# Substitutions in a nanobody against a SnoaL-like protein

The target, a SnoaL-like domain-containing protein from Gammaproteobacteria: MTTSETTIRAYIDAYNAFDIGKMCSLMHDDILFENITGEAVNLRTSGLDEFRQTAEQGKVWFSERLQTIKRIEDAGSHNVVEISYTAIVAVDLPNGLKKGDDLSLEGVSHFYITDGKISILRDFS

The starting nanobody: QVQLVESGGGLVQAGGSLRLSCGASGTIADFNLVGWYRQASGKQRELVASIDIFGRTNYADSVKGRFTISRDNAKNTVYLQMNSLKPEDTAVYYCKATAVFLPVPLHYWGQGTQVTVSS

This is the structural model for those sequences.
């Protein structure tokens, strides 16, 4: 297991444990995070403060969440991580999901790692 | 279920101003990105302006300097101030909101409001 794979797995474990502090500790201070559909950027955060603010929202919306790594591919400049996502909604959401509803999707995350820490994270769905 | 409701459209003379409002039945602050799109008859829908949860804005080149997008979370509303209107701004204007529940994006569209600019 490479150093990059160790960092990626630690990040996913922290996400699954709702450990925002650990997630942030695995990132550079100037982390760029993007959530993308096709070519559209749905959310962009710059730096740990913005990232933490959005990550803390996830703790409010879900009582359970799980990202399962299906595959990690080393693409040179970054790792391509195929992920299966499931969650249980904790509160009624403005999108029509109700408390207790199940949610699942498949996605791909690109992890750019510099000096053992995540410098860019892009979530595609 | 969340619904987006646009208001403030209408008929205006060239050089005039309108302010569009986008309200949500849920909390607009839950949306990470809110944007205004427009569709003229026979044309593709195009992005006009967007504002994210951190206040960062983006504008189409055709409206820069004339249009301003803003967000008022206390009033649960996103506004598009349209100044120096031109006949080519005539279109149906749609509000779009995107919520990201990491990593899941969900998108919502309003029904649209007509803006007509007469020469």
């Amino acid at each position: 297991m490479t150093t990059s794979e160790t960092t990626i797995r630690a990040y996913i474990d922290a996400y699954n444990a709702f450990d925002i502090g650990k997630m942030c500790s695995l990132m550079h201070d100037d982390i760029l995070f993007e959530n993308i559909t096709g070519e559209a950027v749905n959310l962009r955060t710059s730096g740990l403060d913005e990232f933490r603010q959005t990550a803390e929202q996830g703790k409010v919306w879900f009582s359970e969440r799980l990202q399962t790594i299906k595959r990690i591919e080393d693409a040179g400049s970054h790792n391509v991580v195929e992920i299966s996502y499931t969650a249980i909604v904790a509160v009624d959401l403005p999108n029509g999901l109700k408390k207790g509803d199940d949610l699942s999707l498949e996605g791909v995350s690109h992890f750019y790692i510099t000096d053992g820490k995540i410098s860019i994270l892009r979530d595609f769905s | 279920q969340v619904q987006l409701v646009e208001s403030g459209g209408g008929l205006v003379q060239a050089g005039g101003s309108l302010r569009l409002s986008c309200g949500a039945s849920g909390t607009i602050a839950d949306f990470n990105l809110v944007g205004w799109y427009r569709q003229a008859s026979g044309k593709q829908r195009e992005l006009v302006a967007s504002i994210d949860i951190f206040g960062r804005t983006n504008y189409a080149d055709s409206v820069k300097g004339r249009f301003t997008i803003s967000r008022d979370n206390a009033k649960n509303t996103v506004y598009l101030q349209m100044n120096s209107l031109k006949p080519e701004d005539t279109a149906v204007y749609y509000c779009k909101a995107t919520a990201v529940f990491l990593p899941v994006p969900l998108h919502y569209w309003g029904q649209g409001t007509q803006v007509t600019v007469s020469s």

The site centred on the target's aromatic Tyr15, Phe33, Trp61, Phe62 and Tyr85, alongside its polar Asn35, Asn42 and Asp123. The nanobody's CDR3 loop covered this region with residues 100–105, while CDR2 placed Phe54 and Arg56 against target Glu50.

Numbering is sequential along each chain, and residues belong to the nanobody unless assigned to the target. All structures and binding outcomes were computed, and none was measured. Each candidate was built on the best design so far, called the baseline, and compared with it.

## Asn32Phe + Phe54Leu + Phe101Ile

This candidate was predicted to destabilize the complex. In CDR3, Ile101 kept target Trp61 and Phe62 but no longer reached Leu93. Leu54 lost target Thr45 and Thr54, while CDR1 residue 32 moved from target Leu43 to Trp61 and Pro94. The new packing may not have repaid the loss of two aromatic rings.

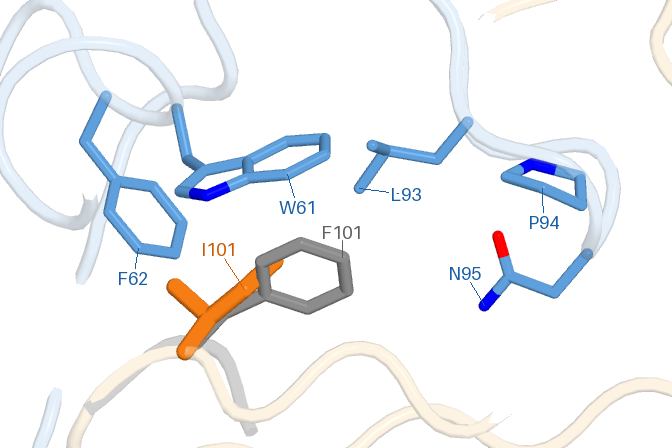
Phe101Ile, with the old side chain gray, the new one orange, and target residues including Trp61, Phe62 and Leu93 blue. Here and below, any dashes link polar atoms that lie close in one sampled model; only those that persist from model to model count as bonds in the text.

## Arg56Leu + Phe101Met + Val104Trp

The prediction was a less stable complex. Met101 preserved the phenylalanine's contacts and Trp104 packed more widely than valine. Leu56, however, gave up arginine's salt bridge to target Glu50 and its hydrogen bond to the backbone of target Arg44, a plausible source of the decline.

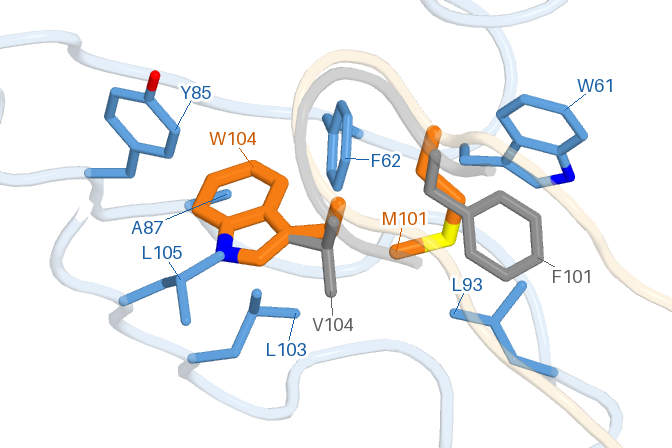
Val104Trp and Phe101Met with target Trp61, Phe62, Tyr85 and Leu105.

## Phe54Leu + Pro103Leu + Pro105Asn

These substitutions were predicted to destabilize the complex severely. No reliable binding arrangement emerged, so new contacts could not be assessed. Pro103 had rested against target Tyr85 and Asp123, and Pro105 against target Asn42. Since proline restricts the backbone, removing both may have loosened CDR3.

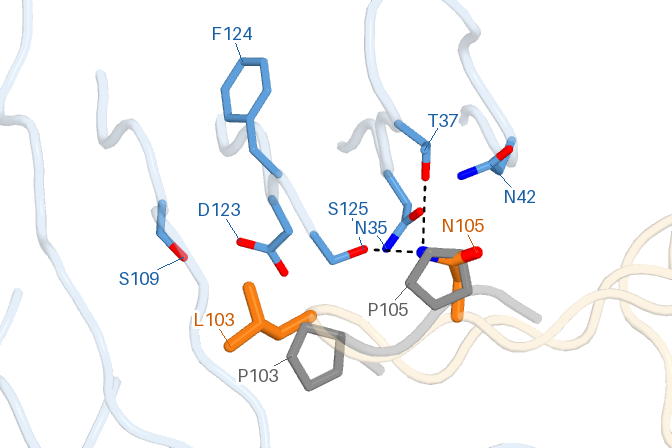
Pro103Leu and Pro105Asn with target Asn35, Asn42 and Asp123.

## Ile53Met + Val100Ile + Phe101Leu

This combination was predicted to stabilize the complex and became the baseline. The longer Met53 reached target Gln53 and Thr54, whereas isoleucine had only grazed the surface. Ile100 kept target Asn35 and Leu43. Leu101 stayed against target Trp61 and Phe62 and added a backbone hydrogen bond to target Tyr15. In CDR1, Asp30 now bonded to target Gln57 and Phe31 met target Trp61, suggesting a better fit across several loops.

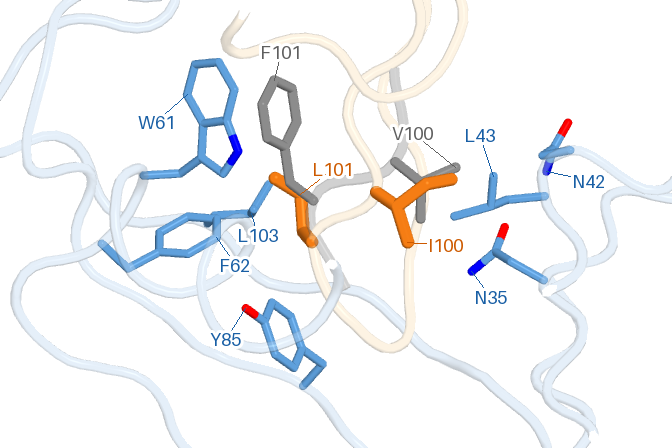
Phe101Leu and Val100Ile with target Asn35, Leu43, Trp61 and Phe62.

## Asp30Leu + Pro103Lys + Leu106Ile

Against the new baseline, destabilization was predicted. Lys103 formed a salt bridge with target Asp123 and hydrogen bonds to target Tyr85 and Ser109, and Ile106 reached target Pro94. These gains were perhaps outweighed by losing the bonds from residue 30's side chain to target Gln57 and from Leu101 to target Tyr15.

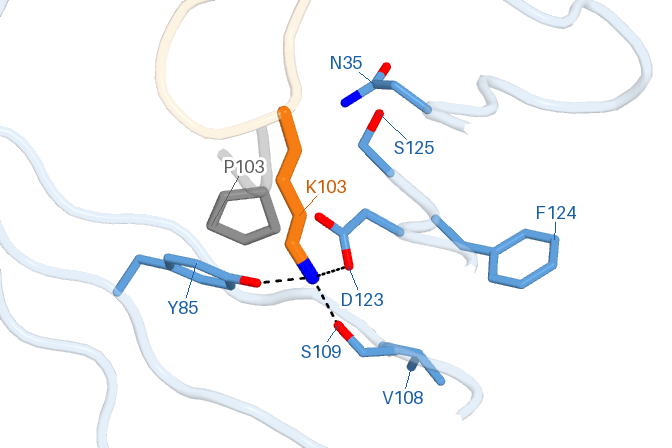
Pro103Lys with target Tyr85, Ser109 and Asp123.

## Asp52Leu + Ile100Gln + Pro105Gln

Predicted stability fell. Gln100 exchanged packing on target Asn35 and Leu43 for hydrogen bonds to target Thr37 and Asn42, and Gln105 bonded to target Ser125. The nanobody also shifted, leaving Leu52 with only glancing contacts and separating Asp30 from target Gln57 and Trp61, which may have offset the new bonds.

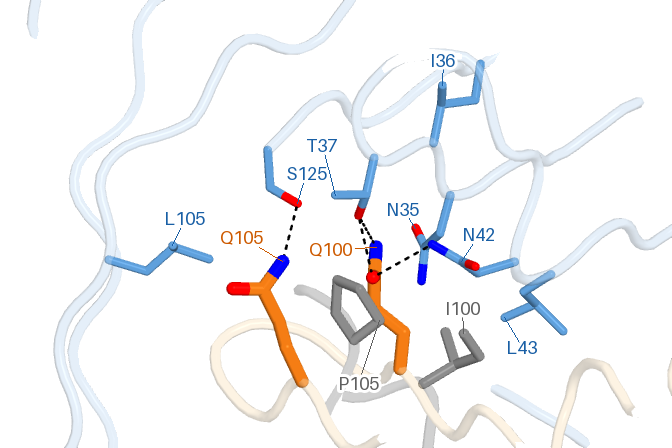
Ile100Gln and Pro105Gln with target Thr37, Asn42 and Ser125.

## Ile100Arg + Leu101Trp + Pro103Asp

A large destabilization was predicted. Arg100 lost target Leu43, Trp101 lost the backbone bond to target Tyr15, and Asp103 made little contact where proline had packed against target Gln67, Tyr85 and Asp123. Two charges and a bulky ring were probably too much for this largely aromatic region.

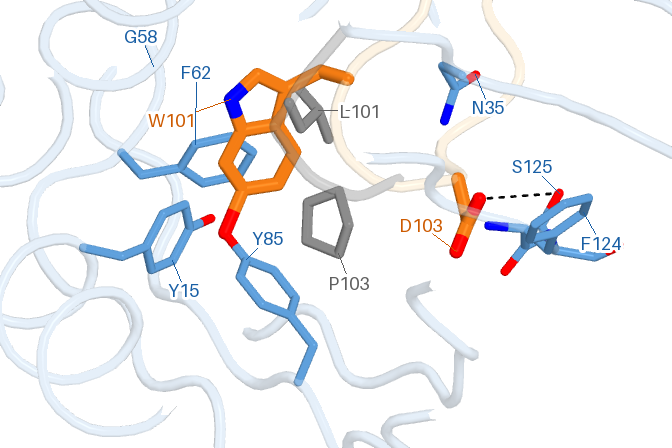
Leu101Trp and Pro103Asp with target Tyr15, Asn35, Phe62 and Tyr85.

## Phe54Ile + Ile100Val + Tyr108Leu

The modelled complex was strongly destabilized. Ile54 kept target Glu50 but lost Thr45 and Gln53, and Leu108 kept target Pro94 but lost Asn95. Val100 retained isoleucine's partners, so the loss of two broad aromatic faces seemed the likelier cause.

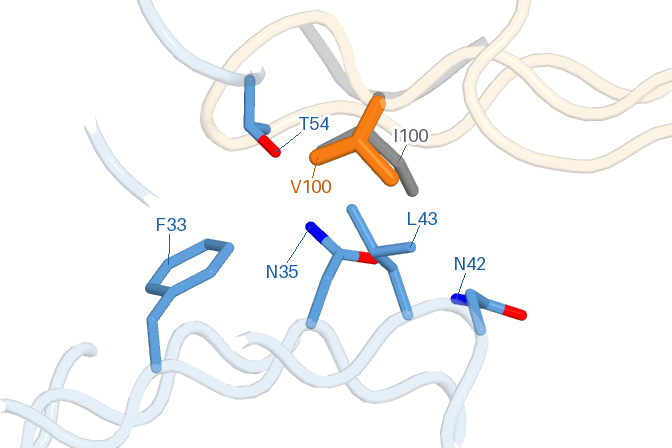
Ile100Val with target Phe33, Asn35 and Leu43.

## Ala29Val + Leu33Asn + Pro103Asp

This set was predicted to destabilize the complex greatly. Asp103 hydrogen-bonded to target Gln67 and Tyr85 but brought its negative charge close to target Asp123, probably causing repulsion. In CDR1, Asn33 largely lost leucine's contact with target Asn42, and Val29 found no lasting partner.

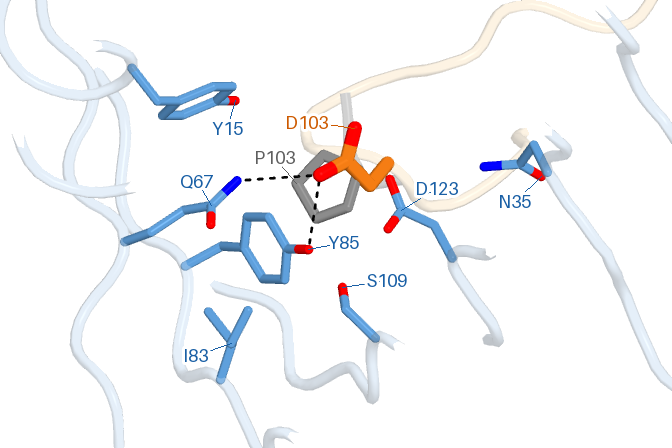
Pro103Asp with target Gln67, Tyr85 and Asp123.

## Asp30Arg + Leu33Phe + Leu101Ile

Predicted stability was essentially unchanged, and the baseline stood. Arg30 kept the backbone bond to target Gln57 despite the charge reversal. Ile101 preserved leucine's contacts and added target Tyr85, while Phe33 only brushed target Asn42. Small gains and losses may have cancelled.

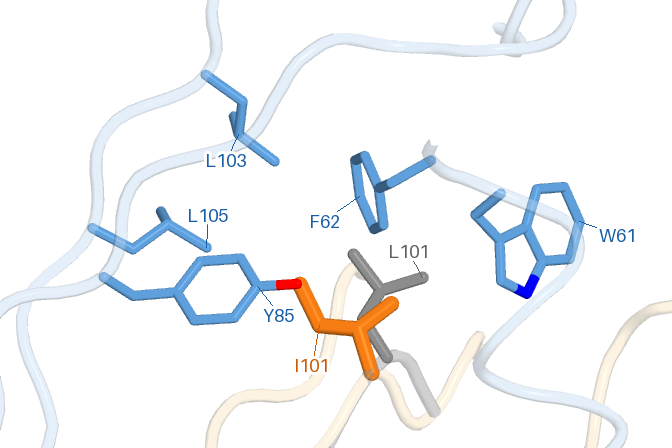
Leu101Ile with target Trp61, Phe62 and Tyr85.

## Asn32Tyr + Phe54Trp + Ile100Leu

The complex was predicted to be much less stable. Yet Tyr32 packed on target Leu43, Thr54 and Gln57, Trp54 traded target Gln53 for Leu43, and Leu100 added target Phe33. These contacts did not explain the result, although losses at neighbouring Asp30, Phe31 and Met53 suggested that the larger rings disturbed their surroundings.

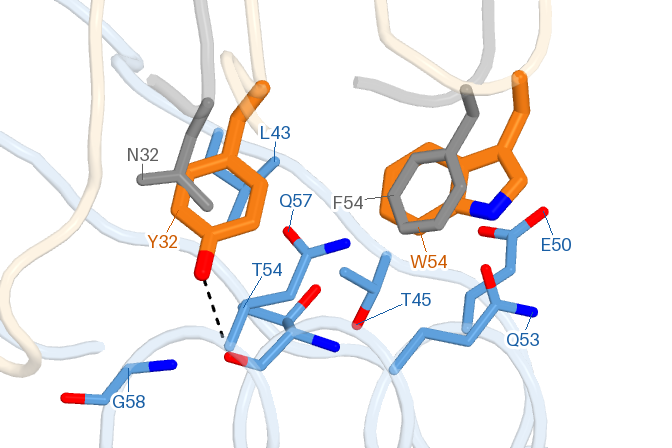
Phe54Trp and Asn32Tyr with target Leu43, Glu50, Thr54 and Gln57.

## Leu101Tyr + Pro103Arg + Tyr108Leu

Together these were predicted to destabilize the complex. Arg103, like lysine before it, formed a salt bridge with target Asp123. That apparently could not compensate for other changes: Tyr101 lacked the backbone bond to target Tyr15, and Leu108 surrendered most of tyrosine's packing on target Pro94 and Asn95.

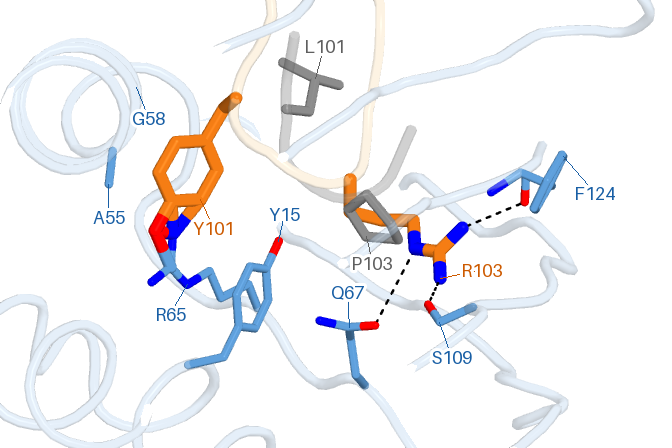
Pro103Arg and Leu101Tyr with target Tyr15, Gly58, Ser109 and Phe124.

## Ala99Val + Pro105Tyr + Leu106Tyr

Enlarging these CDR3 residues lowered predicted stability. Val99 remained on target Trp61, Tyr105 bonded to target Thr37, and Tyr106 reached target Leu103. The extra bulk may have unsettled the fit, since hydrogen bonds from Asp30 to target Gln57 and from Leu101 to target Tyr15 disappeared.

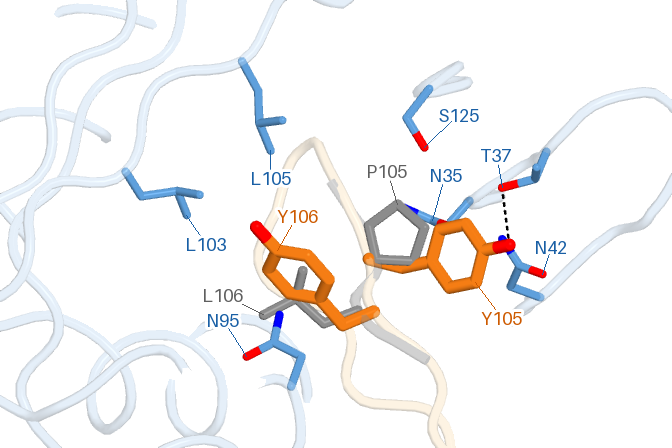
Pro105Tyr and Leu106Tyr with target Thr37, Asn42 and Leu103.

## Leu102Met + Val104Lys + Pro105Ser

Stabilization was predicted, and all three substitutions entered the baseline. Flexible Met102 kept leucine's contacts and extended to target Phe51 and Thr54. Lys104 still lay against target Leu105 but also bonded to the backbone of target Glu106. Ser105, offering a hydroxyl and a backbone NH that proline lacks, bonded to target Thr37, Asn42 and Ser125. Fuller nonpolar packing and new polar bonds may both have contributed.

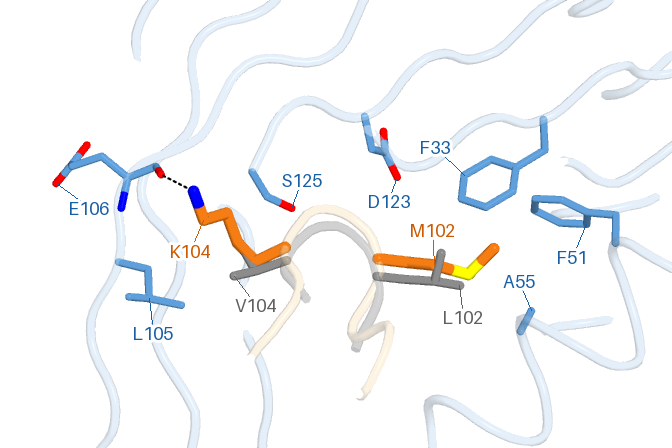
Leu102Met and Val104Lys with target Phe33, Phe51, Leu105 and Glu106.

## Phe31Tyr + Leu101Val + Tyr108Phe

These conservative substitutions were predicted to stabilize the complex further and were carried forward. Val101 and Phe108 kept their predecessors' partners, while Tyr31 kept target Trp61 but lost Pro94. Ala29 gained a backbone bond to target Gln57, and the backbone bond to target Asn35 passed from Pro103 to Lys104. The loops may have settled more favorably, but the contacts gave no clear cause.

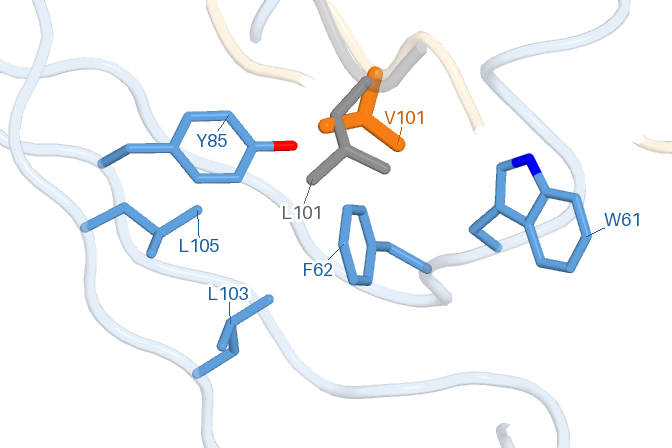
Leu101Val with target Trp61, Phe62 and Tyr85.

## Leu33Asn + Met53Leu + Lys104Arg

This candidate gave a less stable predicted complex. Arg104 reproduced lysine's contacts, but neighbouring Ser105 lost its bonds to target Asn35 and Ser125. Asn33 scarcely reached target Asn42, and Leu53 lost methionine's packing on target Gln53 and Thr54. Any of these losses could have mattered.

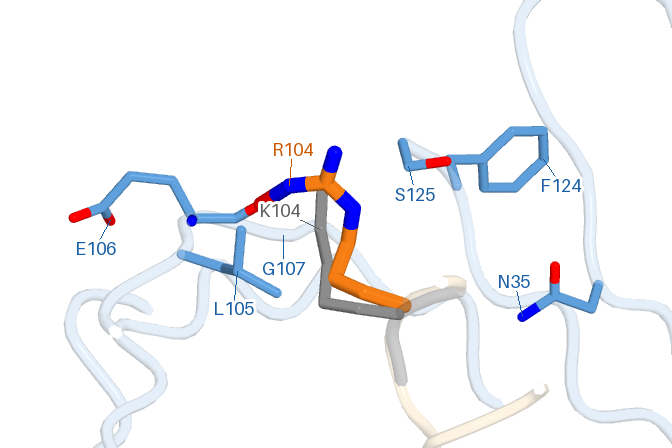
Lys104Arg with target Asn35, Glu106 and Ser125.

## Asp30Ser + Tyr31His + Phe108Leu

Predicted stability dropped sharply. His31 stayed on target Trp61, but Ser30 lost the backbone bond to target Gln57. Leu108 let go of target Leu93 and Asn95, and framework Val2 left the same target loop, suggesting that the ring at 108 had supported a wider patch.

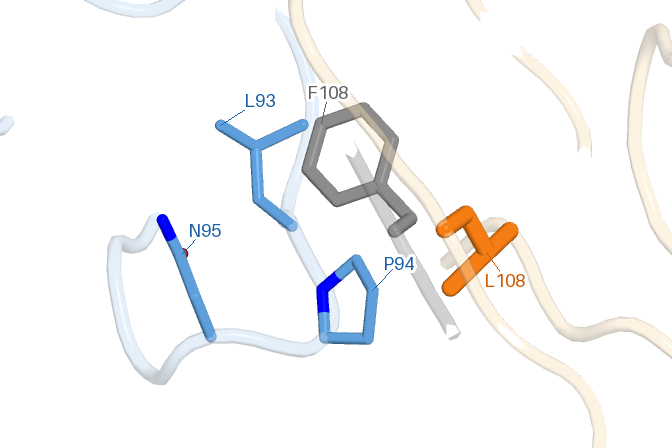
Phe108Leu with target Leu93, Pro94 and Asn95.

## Tyr31Asn + Thr98Leu + Val101Ile

These substitutions were predicted to destabilize the complex. Leu98 kept target Asn42 and Ile101 added target Tyr85, but residue 31 moved from target Trp61 to Gln57. Ala29 and Asp30 lost their backbone bonds to that glutamine, pointing to a rearranged CDR1 as a possible cause.

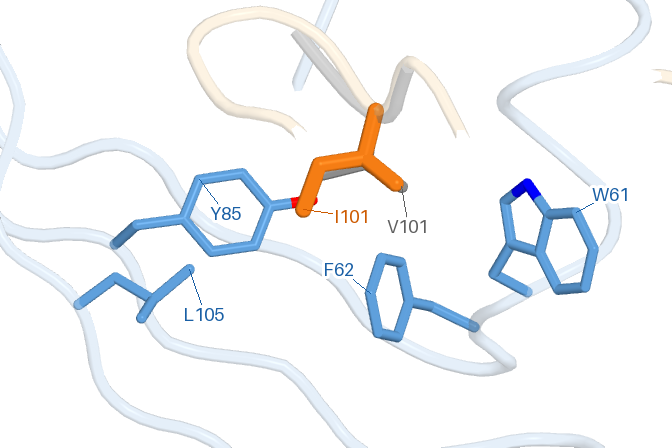
Val101Ile with target Trp61, Phe62 and Tyr85.

## Phe31Tyr + Ile53Met + Val100Ile + Phe101Val + Leu102Met + Val104Lys + Pro105Ser + Tyr108Phe

The best design carried these eight substitutions. Its interface was modelled with confidence, and its complex was predicted to be far more stable than the starting one.

Its sequence: QVQLVESGGGLVQAGGSLRLSCGASGTIADYNLVGWYRQASGKQRELVASIDMFGRTNYADSVKGRFTISRDNAKNTVYLQMNSLKPEDTAVYYCKATAIVMPKSLHFWGQGTQVTVSS

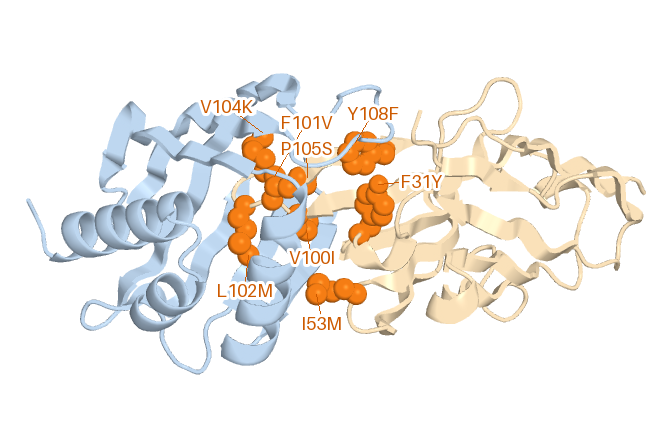
The whole final complex, with the target pale blue, the nanobody pale orange, and side chains that differ from the start as orange spheres.

## What the predictions favored

At the centre, the predictions favored a nonpolar CDR3: Ile100 against target Phe33 and Leu43, a compact aliphatic residue at 101 against target Trp61 and Phe62, Met102 reaching target Phe51, and Pro103 on target Tyr85. The backbones of 101 and 102 bonded to target Tyr15, while Lys104 and Ser105 supplied hydrogen bonds to the neighbouring target strands and Ser125.

Around this centre, they favored aromatic residues at 31, 54 and 108, facing target Trp61, Thr45 and Pro94 respectively. Met53 lay against the target helix, Arg56 paired with target Glu50, and the CDR1 backbone bonded to target Gln57.

Because substitutions came in groups, each individual preference remained an inference. The predictions argued against replacing Pro103, particularly with an acid near target Asp123, and against aliphatic residues at 54 or 108, polar residues at 100, and tyrosine or tryptophan at 101. They favored new contacts that left the existing aromatic packing and the bonds to target Tyr15 and Gln57 largely intact.